Side-chain replacements in a nanobody against a bacterial aromatic ring hydroxylase

A tryptophan sits between two glycines at the very end of the target chain, its broad ring carried on a flexible stretch of backbone. The target is a bacterial aromatic ring hydroxylase, or possibly one domain of it, and the binder was a nanobody of 126 residues.

Target sequence: MAPTTAAVLEALKQVYDPEIPVDVVNLGLVYDVTIEDGVVRIKMTTTSPGCPVGDYLAQEVERILGKLDGVEQVRVEFVWDPPWSPELMSAHGRKSLGWG

Starting nanobody: QVQLVESGGGLVQAGGSLRLSCAASGRTSSIYGMGWFRQAPGKEREIVGAIIWSIGLLYYADSVRGRVTISRDYAQNTVYLQMNSLKPEDTAVYYCAATGRRGVRKKPREEYFDYWGQGTQVTVSS

In silico complex, binder last:
């Protein structure tokens, strides 16, 4: 059974930024999710470009999404346009952090 | 080593405003976050607010929320605390602090900050 966007986003809530203890979905790092024939493509960003955090996040995303039924391959693409800013964090993410 | 120098304190009438400045010097490229603390007579030092330097993430203590604004000037390595609608209970010595320790804490506590200024007095008269 093919994965849904909702299932992918829910699973991505298990992936946390190593510096800001908020999951990548509530932090606003996930810009796009595309699912075709068992291939899940994630466009995402980091809070700071040029940092090795991206490699860590890609590995965690691939690990978590690779466990979903119907996922044959995970592709993570990092983008920095638009750059991330704190305004992209969800209300839930802000509340869980206690900042803002 | 990072050195912090506060300025802008003084005497102000209740309902008035003040802007405090904190200029950082030394190894400023190592700064991850900066904050403002205050200590009123007979009280423990408490957080007023903080900023994660590179991304602009802000924290404000509940006691001052809506009345203060933290901003930064990258070119001058300076953080500002704009305080409005000042009350007599805002009377305190205000301290600038900085940390190079990465990671955002739920509530920034003074143990998180390694560098401190000498403080500037703010007195709010009724």
């Amino acid at each position: 059974m093919a994965p849904t966007t909702a299932a992918v986003l829910e699973a991505l809530k298990q992936v946390y930024d190593p510096e800001i203890p908020v999951d990548v979905v509530n932090l606003g790092l996930v810009y796009d999710v595309t699912i075709e024939d068992g291939v899940v493509r994630i466009k995402m960003t980091t809070t700071s470009p040029g940092c090795p955090v991206g490699d860590y996040l890609a590995q965690e995303v691939e690990r978590i999404l690779g466990k979903l039924d119907g996922v044959e391959q995970v592709r993570v693409e990092f983008v920095w346009d638009p750059p991330w800013s704190p305004e992209l964090m969800s209300a839930h993410g802000r509340k869980s952090l206690g900042w803002g | 080593q990072v050195q912090l120098v506060e300025s802008g304190g003084g005497l102000v009438q209740a309902g008035g405003s003040l802007r405090l400045s904190c200029a950082a010097s030394g190894r400023t490229s190592s700064i991850y976050g900066m904050g403002w603390f205050r200590q009123a007579p007979g009280k423990e030092r408490e957080i007023v607010g903080a900023i994660i330097w590179s991304i602009g993430l802000l924290y404000y203590a509940d006691s001052v929320r809506g009345r203060v604004t933290i901003s930064r000037d990258y070119a001058q390595n300076t953080v500002y605390l704009q305080m409005n609608s000042l009350k007599p209970e805002d009377t305190a010595v205000y301290y600038c602090a900085a940390t190079g320790r990465r990671g955002v804490r739920k509530k920034p506590r003074e143990e998180y900050f390694d560098y401190w200024g000498q403080g500037t007095q703010v007195t709010v008269s009724s």

Residues are numbered sequentially along each chain, without an antibody numbering scheme. All structures and outcomes here were computed, and none was tested by experiment. Every replacement was in the nanobody, and each mutant was made from the best design so far and compared with it.

The first mutant, Y32S/L57Y/R105F, changed a residue in each of the binding loops CDR1, CDR2 and CDR3. The starting design could not be placed reliably on the target, so the old residues had no assignable partners. The mutant was flagged as probably a looser binder. It could not be placed either, leaving no contacts to explain the decline.

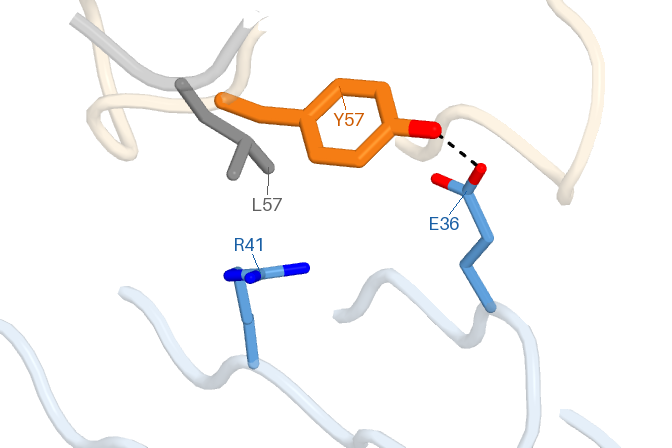
L57Y near target E36 and R41, with the old binder laid onto the new pose, the old side chain gray, the new one orange and target residues blue. Throughout, dashed lines are the polar contacts of just the one model drawn; the text goes by what most predictions agree on, which may be fewer bonds.

I55R exchanged a hydrophobic CDR2 residue, again without known partners, for a long, positively charged one. This mutant was predicted to lose affinity. Its position on the target remained uncertain, so no structural reason could be given.

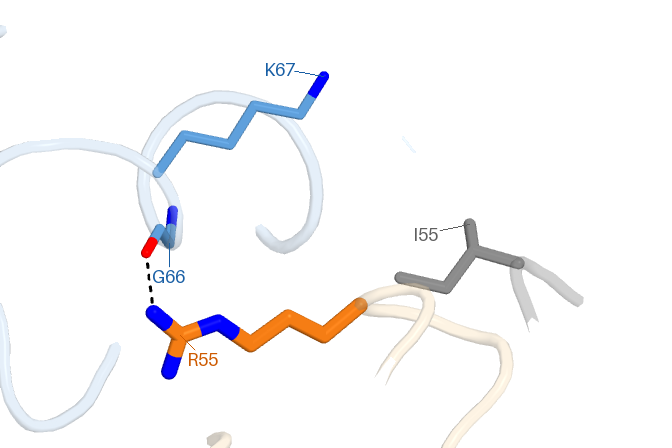
I55R near target G66 and K67, with the old binder laid onto the new pose.

G103K/K107H altered two CDR3 residues whose contacts were likewise unknown. The pair was computed to be strongly favorable for binding and was carried forward. The nanobody now had a defined position, with K103 hydrogen bonded to the backbone of target P18 and H107 making no lasting contact. The new bond may have anchored CDR3, and giving up a flexible glycine may have stiffened it, but neither replacement was tested alone.

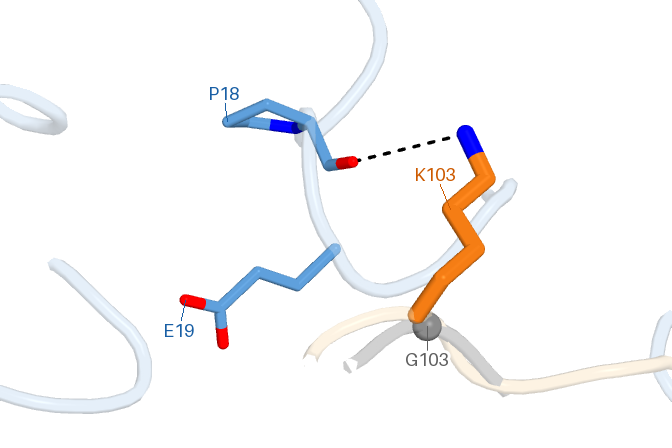
G103K beside target P18 and E19.

L57F/R105Y introduced two aromatic rings. In CDR2, L57 had rested against target P86 and W99, the tryptophan near the chain's end, while the backbone of R105 in CDR3 had hydrogen bonded to W99. Predicted affinity stood far below that of the best design so far. The complex was no longer well defined, perhaps because rigid rings fitted poorly in the space around W99.

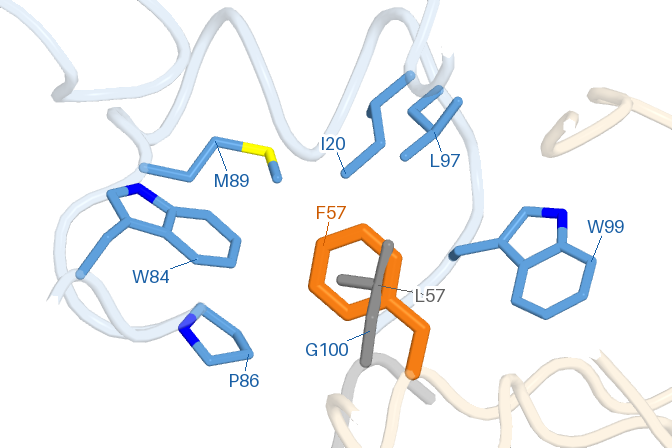
L57F among target residues including P86, L97 and W99.

Y32F/L57E removed the hydroxyl from Y32, which had lain against target E19 and hydrogen bonded to it, and put an acid in place of the leucine touching P86 and W99. It was flagged as probably much looser, and no reliable binding arrangement emerged. Phenylalanine cannot supply the tyrosine's hydrogen bond, and a charge is costly to bury against nonpolar rings, so either change could have been responsible.

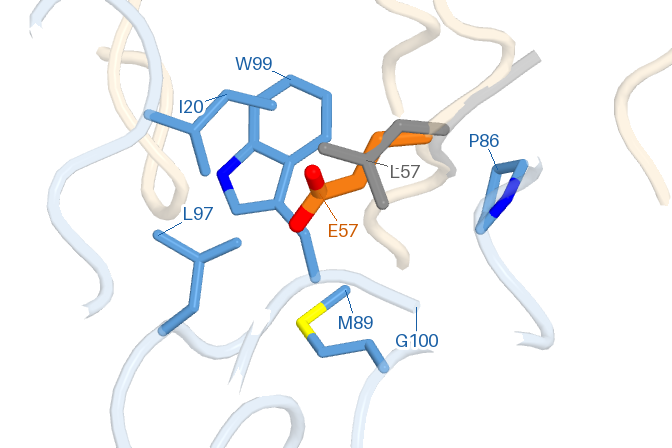
L57E near target P86, L97 and W99, with the mutant laid onto the earlier design's pose.

M34I replaced a CDR1 methionine that had no persistent contact with the target. The mutant was expected to lose a great deal of affinity, and its placement became uncertain. Contacts did not explain this. The residue usually points into a nanobody's core, so any effect was probably indirect and may have depended on the surrounding sequence.

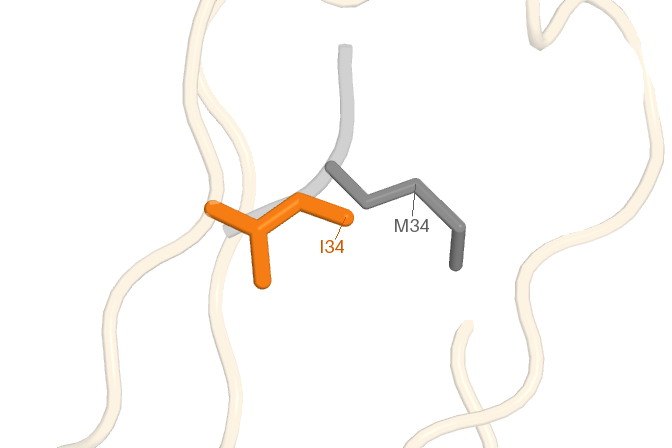
M34I, with no target residue close enough to be drawn.

I55F/G56I enlarged two neighbors in CDR2, where I55 had leaned on target W84 and G56 had only grazed P86. The combination was predicted to be strongly unfavorable for binding. No dependable pose remained. The added bulk may have crowded the interface, or the loop may have needed backbone angles that glycine adopts more easily than isoleucine.

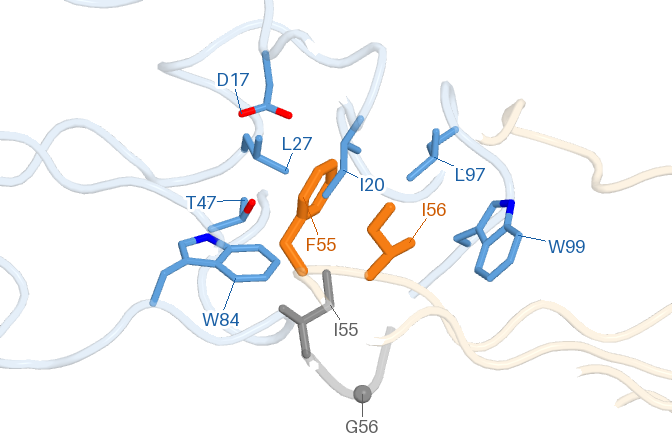
I55F/G56I near target T47, W84 and W99, with the mutant laid onto the earlier design's pose.

Y32R/A50I/V104I touched all three loops. Y32 had bonded to target E19, and A50 had sat against W99. V104 had contacted target I20 and W99 while forming a backbone-to-backbone hydrogen bond with E19. Computed affinity fell far below that of the best design so far, and the nanobody lost its defined position. The alanine and valine may already have filled the room beside W99, although losing the tyrosine could also account for the result.

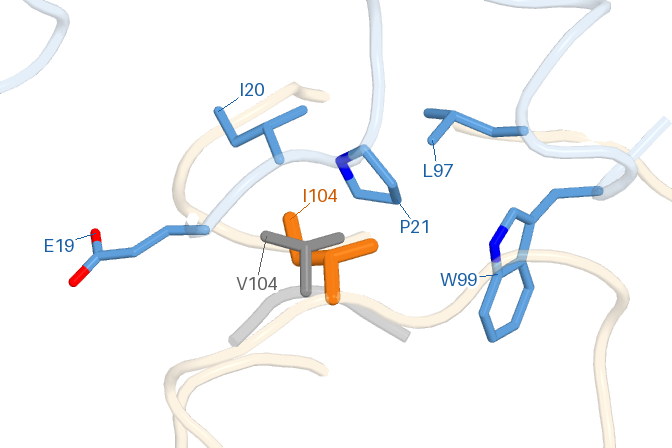
V104I among target E19, I20, L97 and W99.

M34I/R105V/Y112D combined the earlier CDR1 replacement with two in CDR3. Neither M34 nor Y112 had steadily touched the target, and R105 had bonded to target W99 through its backbone. The mutant was flagged as probably tighter and became the best design so far. V105 kept the backbone bond, I34 and D112 made no steady contacts, and the unchanged V104 now also reached target L97. Valine favors an extended backbone and may have helped CDR3 settle, but the credit could not be divided. M34I, so costly alone, was evidently tolerated in this company.

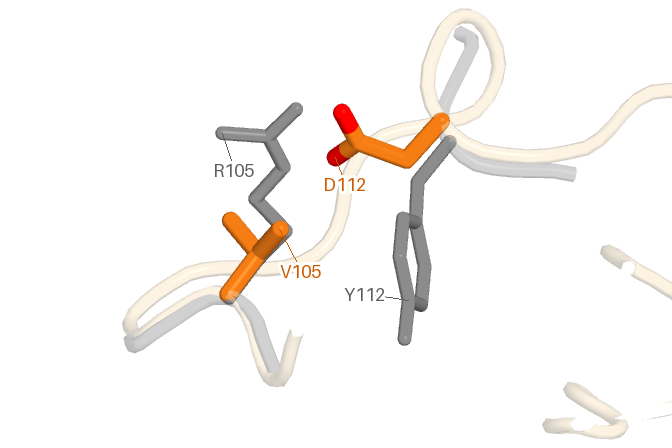
R105V/Y112D, with no target residue close enough to be drawn.

R102L/V104L put leucines at two CDR3 positions. R102 had lain along target E19 and formed a salt bridge with it, and V104 had bonded to the E19 backbone while nestling among I20, L97 and W99. The mutant was predicted to lose much of its affinity. It could not be placed with confidence. Leucine cannot pair with an acid, and at 104 its longer reach may have overfilled the hydrophobic space.

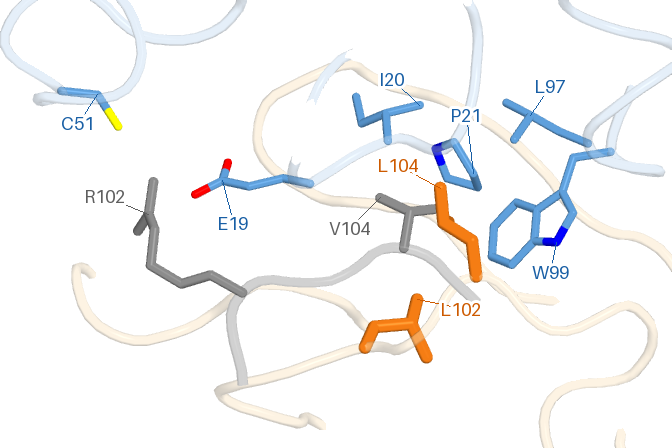
R102L/V104L near target E19, I20, L97 and W99.

I52L/K103G/V105R changed a CDR2 residue and restored two original CDR3 residues. I52 had pressed against target W99, K103 had touched E19 and bonded to the P18 backbone, and V105 had made a backbone bond to W99. The set was computed to be highly unfavorable, with no settled binding mode. This fitted the idea that K103 and V105 supported CDR3, though the different branching of leucine at 52 may also have hurt.

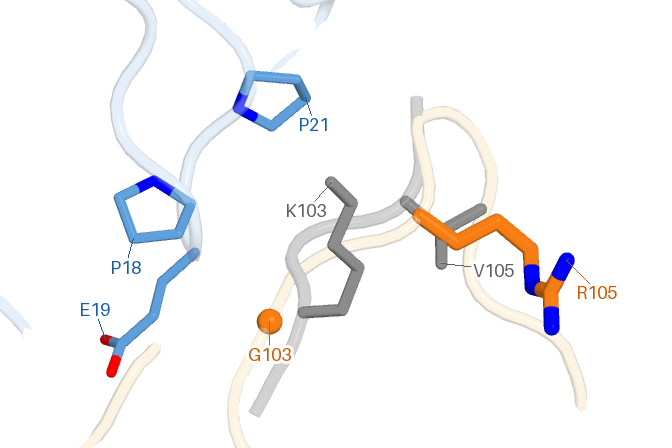
K103G/V105R near target P18, E19 and P21.

L57H/Y59R made CDR2 more polar. Both old residues had contacted target W99, and L57 had also met P86. Expected affinity stood well beneath that of the best design so far. The pose became unreliable, plausibly because histidine and arginine give up water less readily than the side chains that had covered the tryptophan.

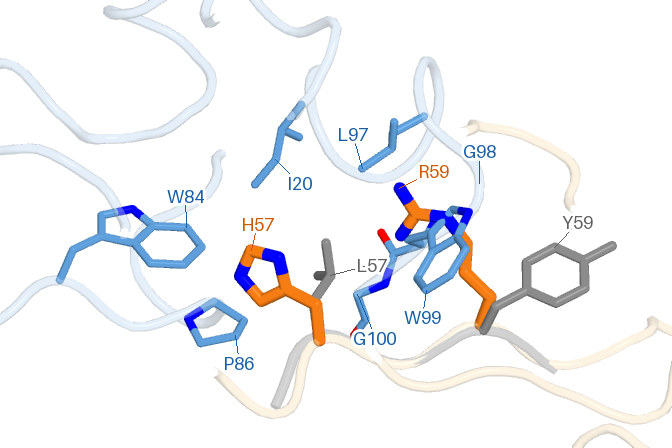
L57H/Y59R near target P86, W99 and G100, with the mutant laid onto the earlier design's pose.

Y32R/L57D/V104I replaced the tyrosine bonded to target E19, the leucine against P86 and W99, and the valine among I20, L97 and W99. It was flagged as probably far looser, and the prediction settled on no clear complex. Arginine could in principle pair with E19, but any such benefit did not rescue the mutant. An aspartate facing nonpolar rings was a likely liability, as was the extra bulk at 104.

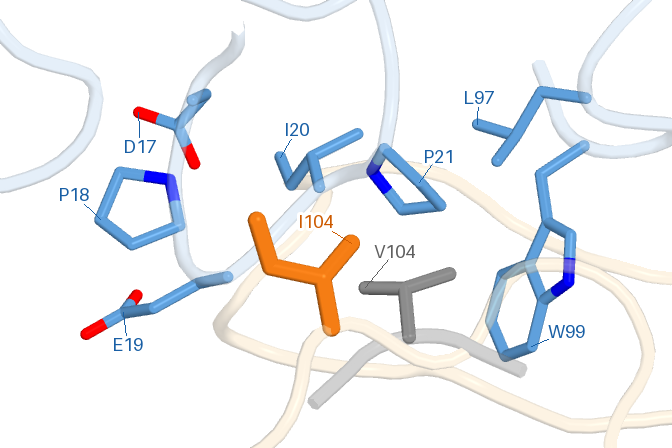
V104I near target E19, I20, L97 and W99, with the mutant laid onto the earlier design's pose.

A50E/S54L changed the CDR2 alanine lying against target W99 and a serine that had brushed target S48. The mutant was expected to lose affinity by a wide margin. Here the complex stayed defined: E50 still touched W99, L54 had no stable partner, and the backbone of nanobody K106 gained a hydrogen bond to W99. The likely cost was a charge pressed against the tryptophan, or perhaps an exposed leucine. Keeping a contact did not mean that its chemistry suited the site.

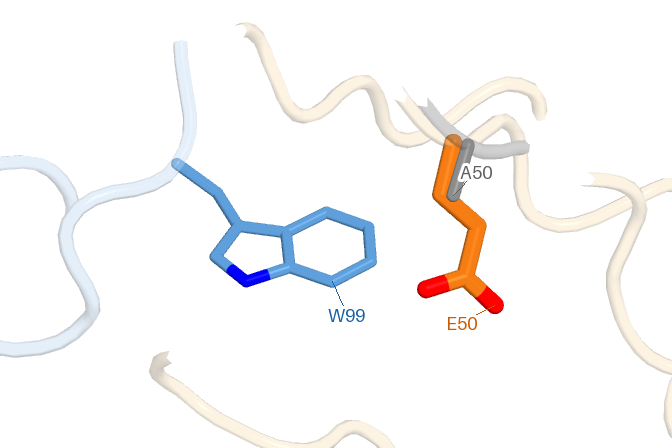
A50E beside target W99.

I52V/I55S/G56E shortened the CDR2 isoleucines against target W99 and W84 and put an acid at the glycine that had skimmed P86. The combination was predicted to be very unfavorable. Each new residue kept its predecessor's partner, but the interface shifted elsewhere. Nanobody L57 reached target I20 and the K106 backbone bonded to W99, while Y32 lay against E19 without its hydrogen bond. A50 lost W99, and K103 lost its bond to P18. Smaller side chains may have let the nanobody slip, though the glutamate could have contributed.

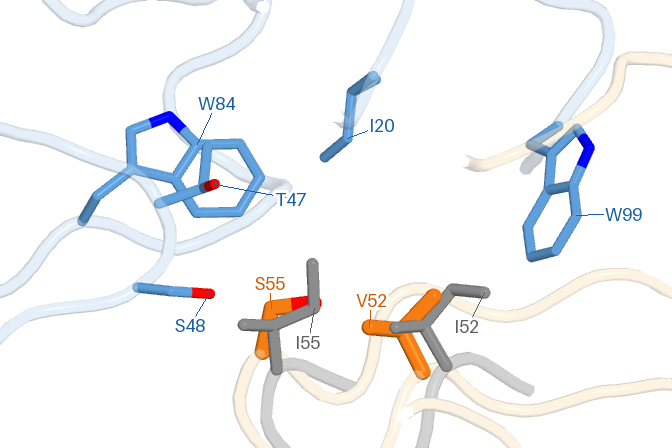
I52V/I55S near target T47, W84 and W99.

P108M replaced a CDR3 proline that had rested on target W99. Computed affinity dropped far below that of the best design so far, and the binding position became doubtful. This single replacement showed that hydrophobicity alone was not enough here. Proline probably both restrained the loop and offered a compact ring for the tryptophan to lie against.

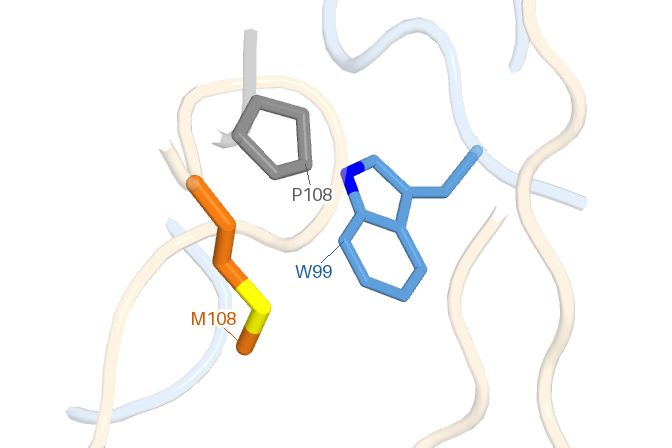
P108M beside target W99, with the mutant laid onto the earlier design's pose.

Y32H/L57N/L58F changed the tyrosine bonded to target E19, the leucine touching P86 and W99, and L58, whose backbone had hydrogen bonded to that of target G100. It was flagged as probably much weaker and had no trustworthy pose. Phenylalanine could in principle have kept the backbone bond, so suspicion fell more on the shorter histidine at 32 and the polar asparagine at 57.

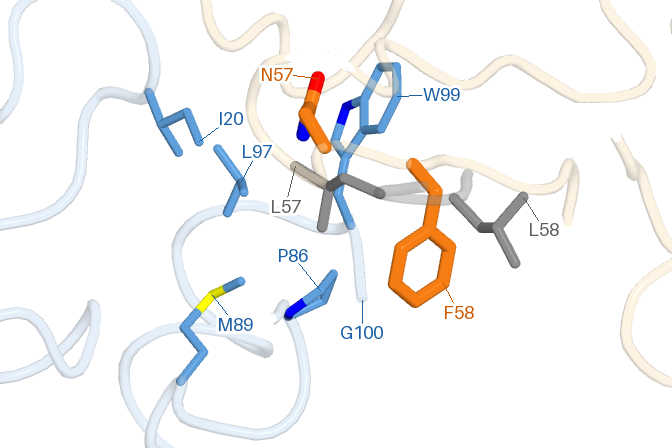
L57N/L58F near target P86, W99 and G100, with the mutant laid onto the earlier design's pose.

S54K/Y59W/R102H replaced the serine at the edge of target S48, the tyrosine against W99 and the arginine paired with E19. The mutant was predicted to suffer a large loss of affinity, and its orientation could not be established. Histidine is shorter than arginine and mostly neutral, so it probably could not maintain the salt bridge. The larger ring at 59 may also have crowded W99.

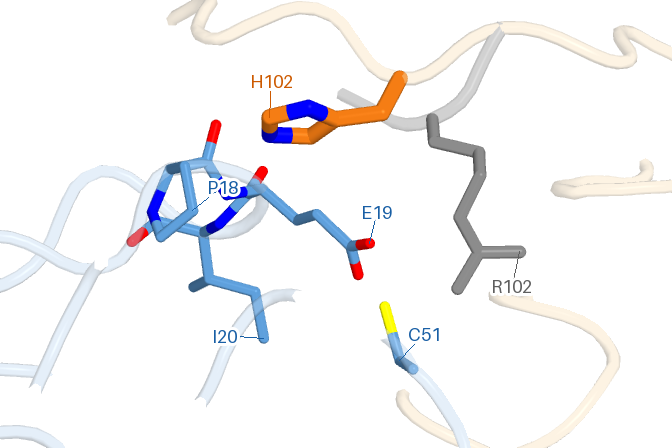
R102H near target E19 and I20, with the mutant laid onto the earlier design's pose.

I55H put an imidazole ring in place of the CDR2 isoleucine that had leaned on target W84. It was computed to be favorable for binding and was kept. H55 touched target T47 as well as W84, and nanobody R102 gained a hydrogen bond to target S48. A small, flat, partly polar ring probably suited this boundary between a tryptophan and hydroxyl-bearing residues. Arginine, phenylalanine and serine had all appeared here in poorer mutants, but in other backgrounds, and the last two alongside other replacements.

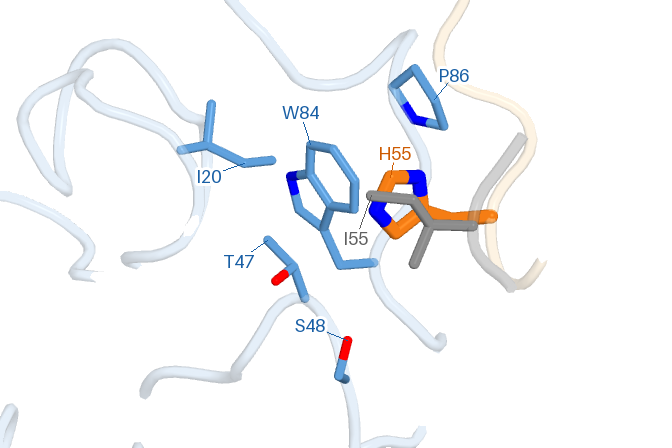
I55H among target T47, S48 and W84.

The best design overall thus carried M34I/I55H/G103K/R105V/K107H/Y112D. It had a confidently modelled interface and was predicted to bind far better than the start.

Final nanobody: QVQLVESGGGLVQAGGSLRLSCAASGRTSSIYGIGWFRQAPGKEREIVGAIIWSHGLLYYADSVRGRVTISRDYAQNTVYLQMNSLKPEDTAVYYCAATGRRKVVKHPREEDFDYWGQGTQVTVSS

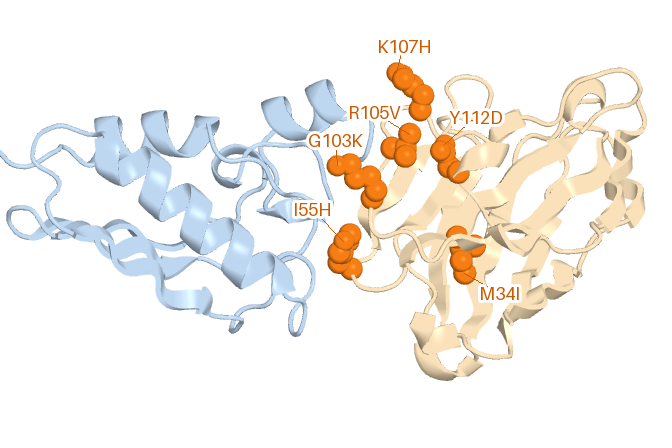
The whole final complex, with the target pale blue, the binder pale orange and side chains that differ from the start shown as orange spheres.

The predictions favored a binder that enclosed target W99 with closely fitted, largely nonpolar side chains: A50, I52, L57 and Y59 from CDR2, and V104 and P108 from CDR3. L57 also covered target P86, V104 reached I20 and L97, and K106 lay against L97. Backbone hydrogen bonds from nanobody L58 to target G100, V104 to E19 and V105 to W99 tied the loops in place.

At the polar side of the site, the predictions favored a hydrogen bond donor, Y32, and a long positive side chain, R102, for target E19, with the arginine also reaching S48. Histidine at 55 suited target T47 and W84. Lysine at 103 arrived with the large predicted gain and seemed worth keeping, although its bond to P18 was not among the final contacts.

The changes to avoid were charge or extra bulk around W99, polar or aromatic residues at 57, loss of the partners of E19, and loss of the proline at 108. Of these warnings, only the last rested on an isolated replacement, and the others were inferred from mutants that changed several positions together.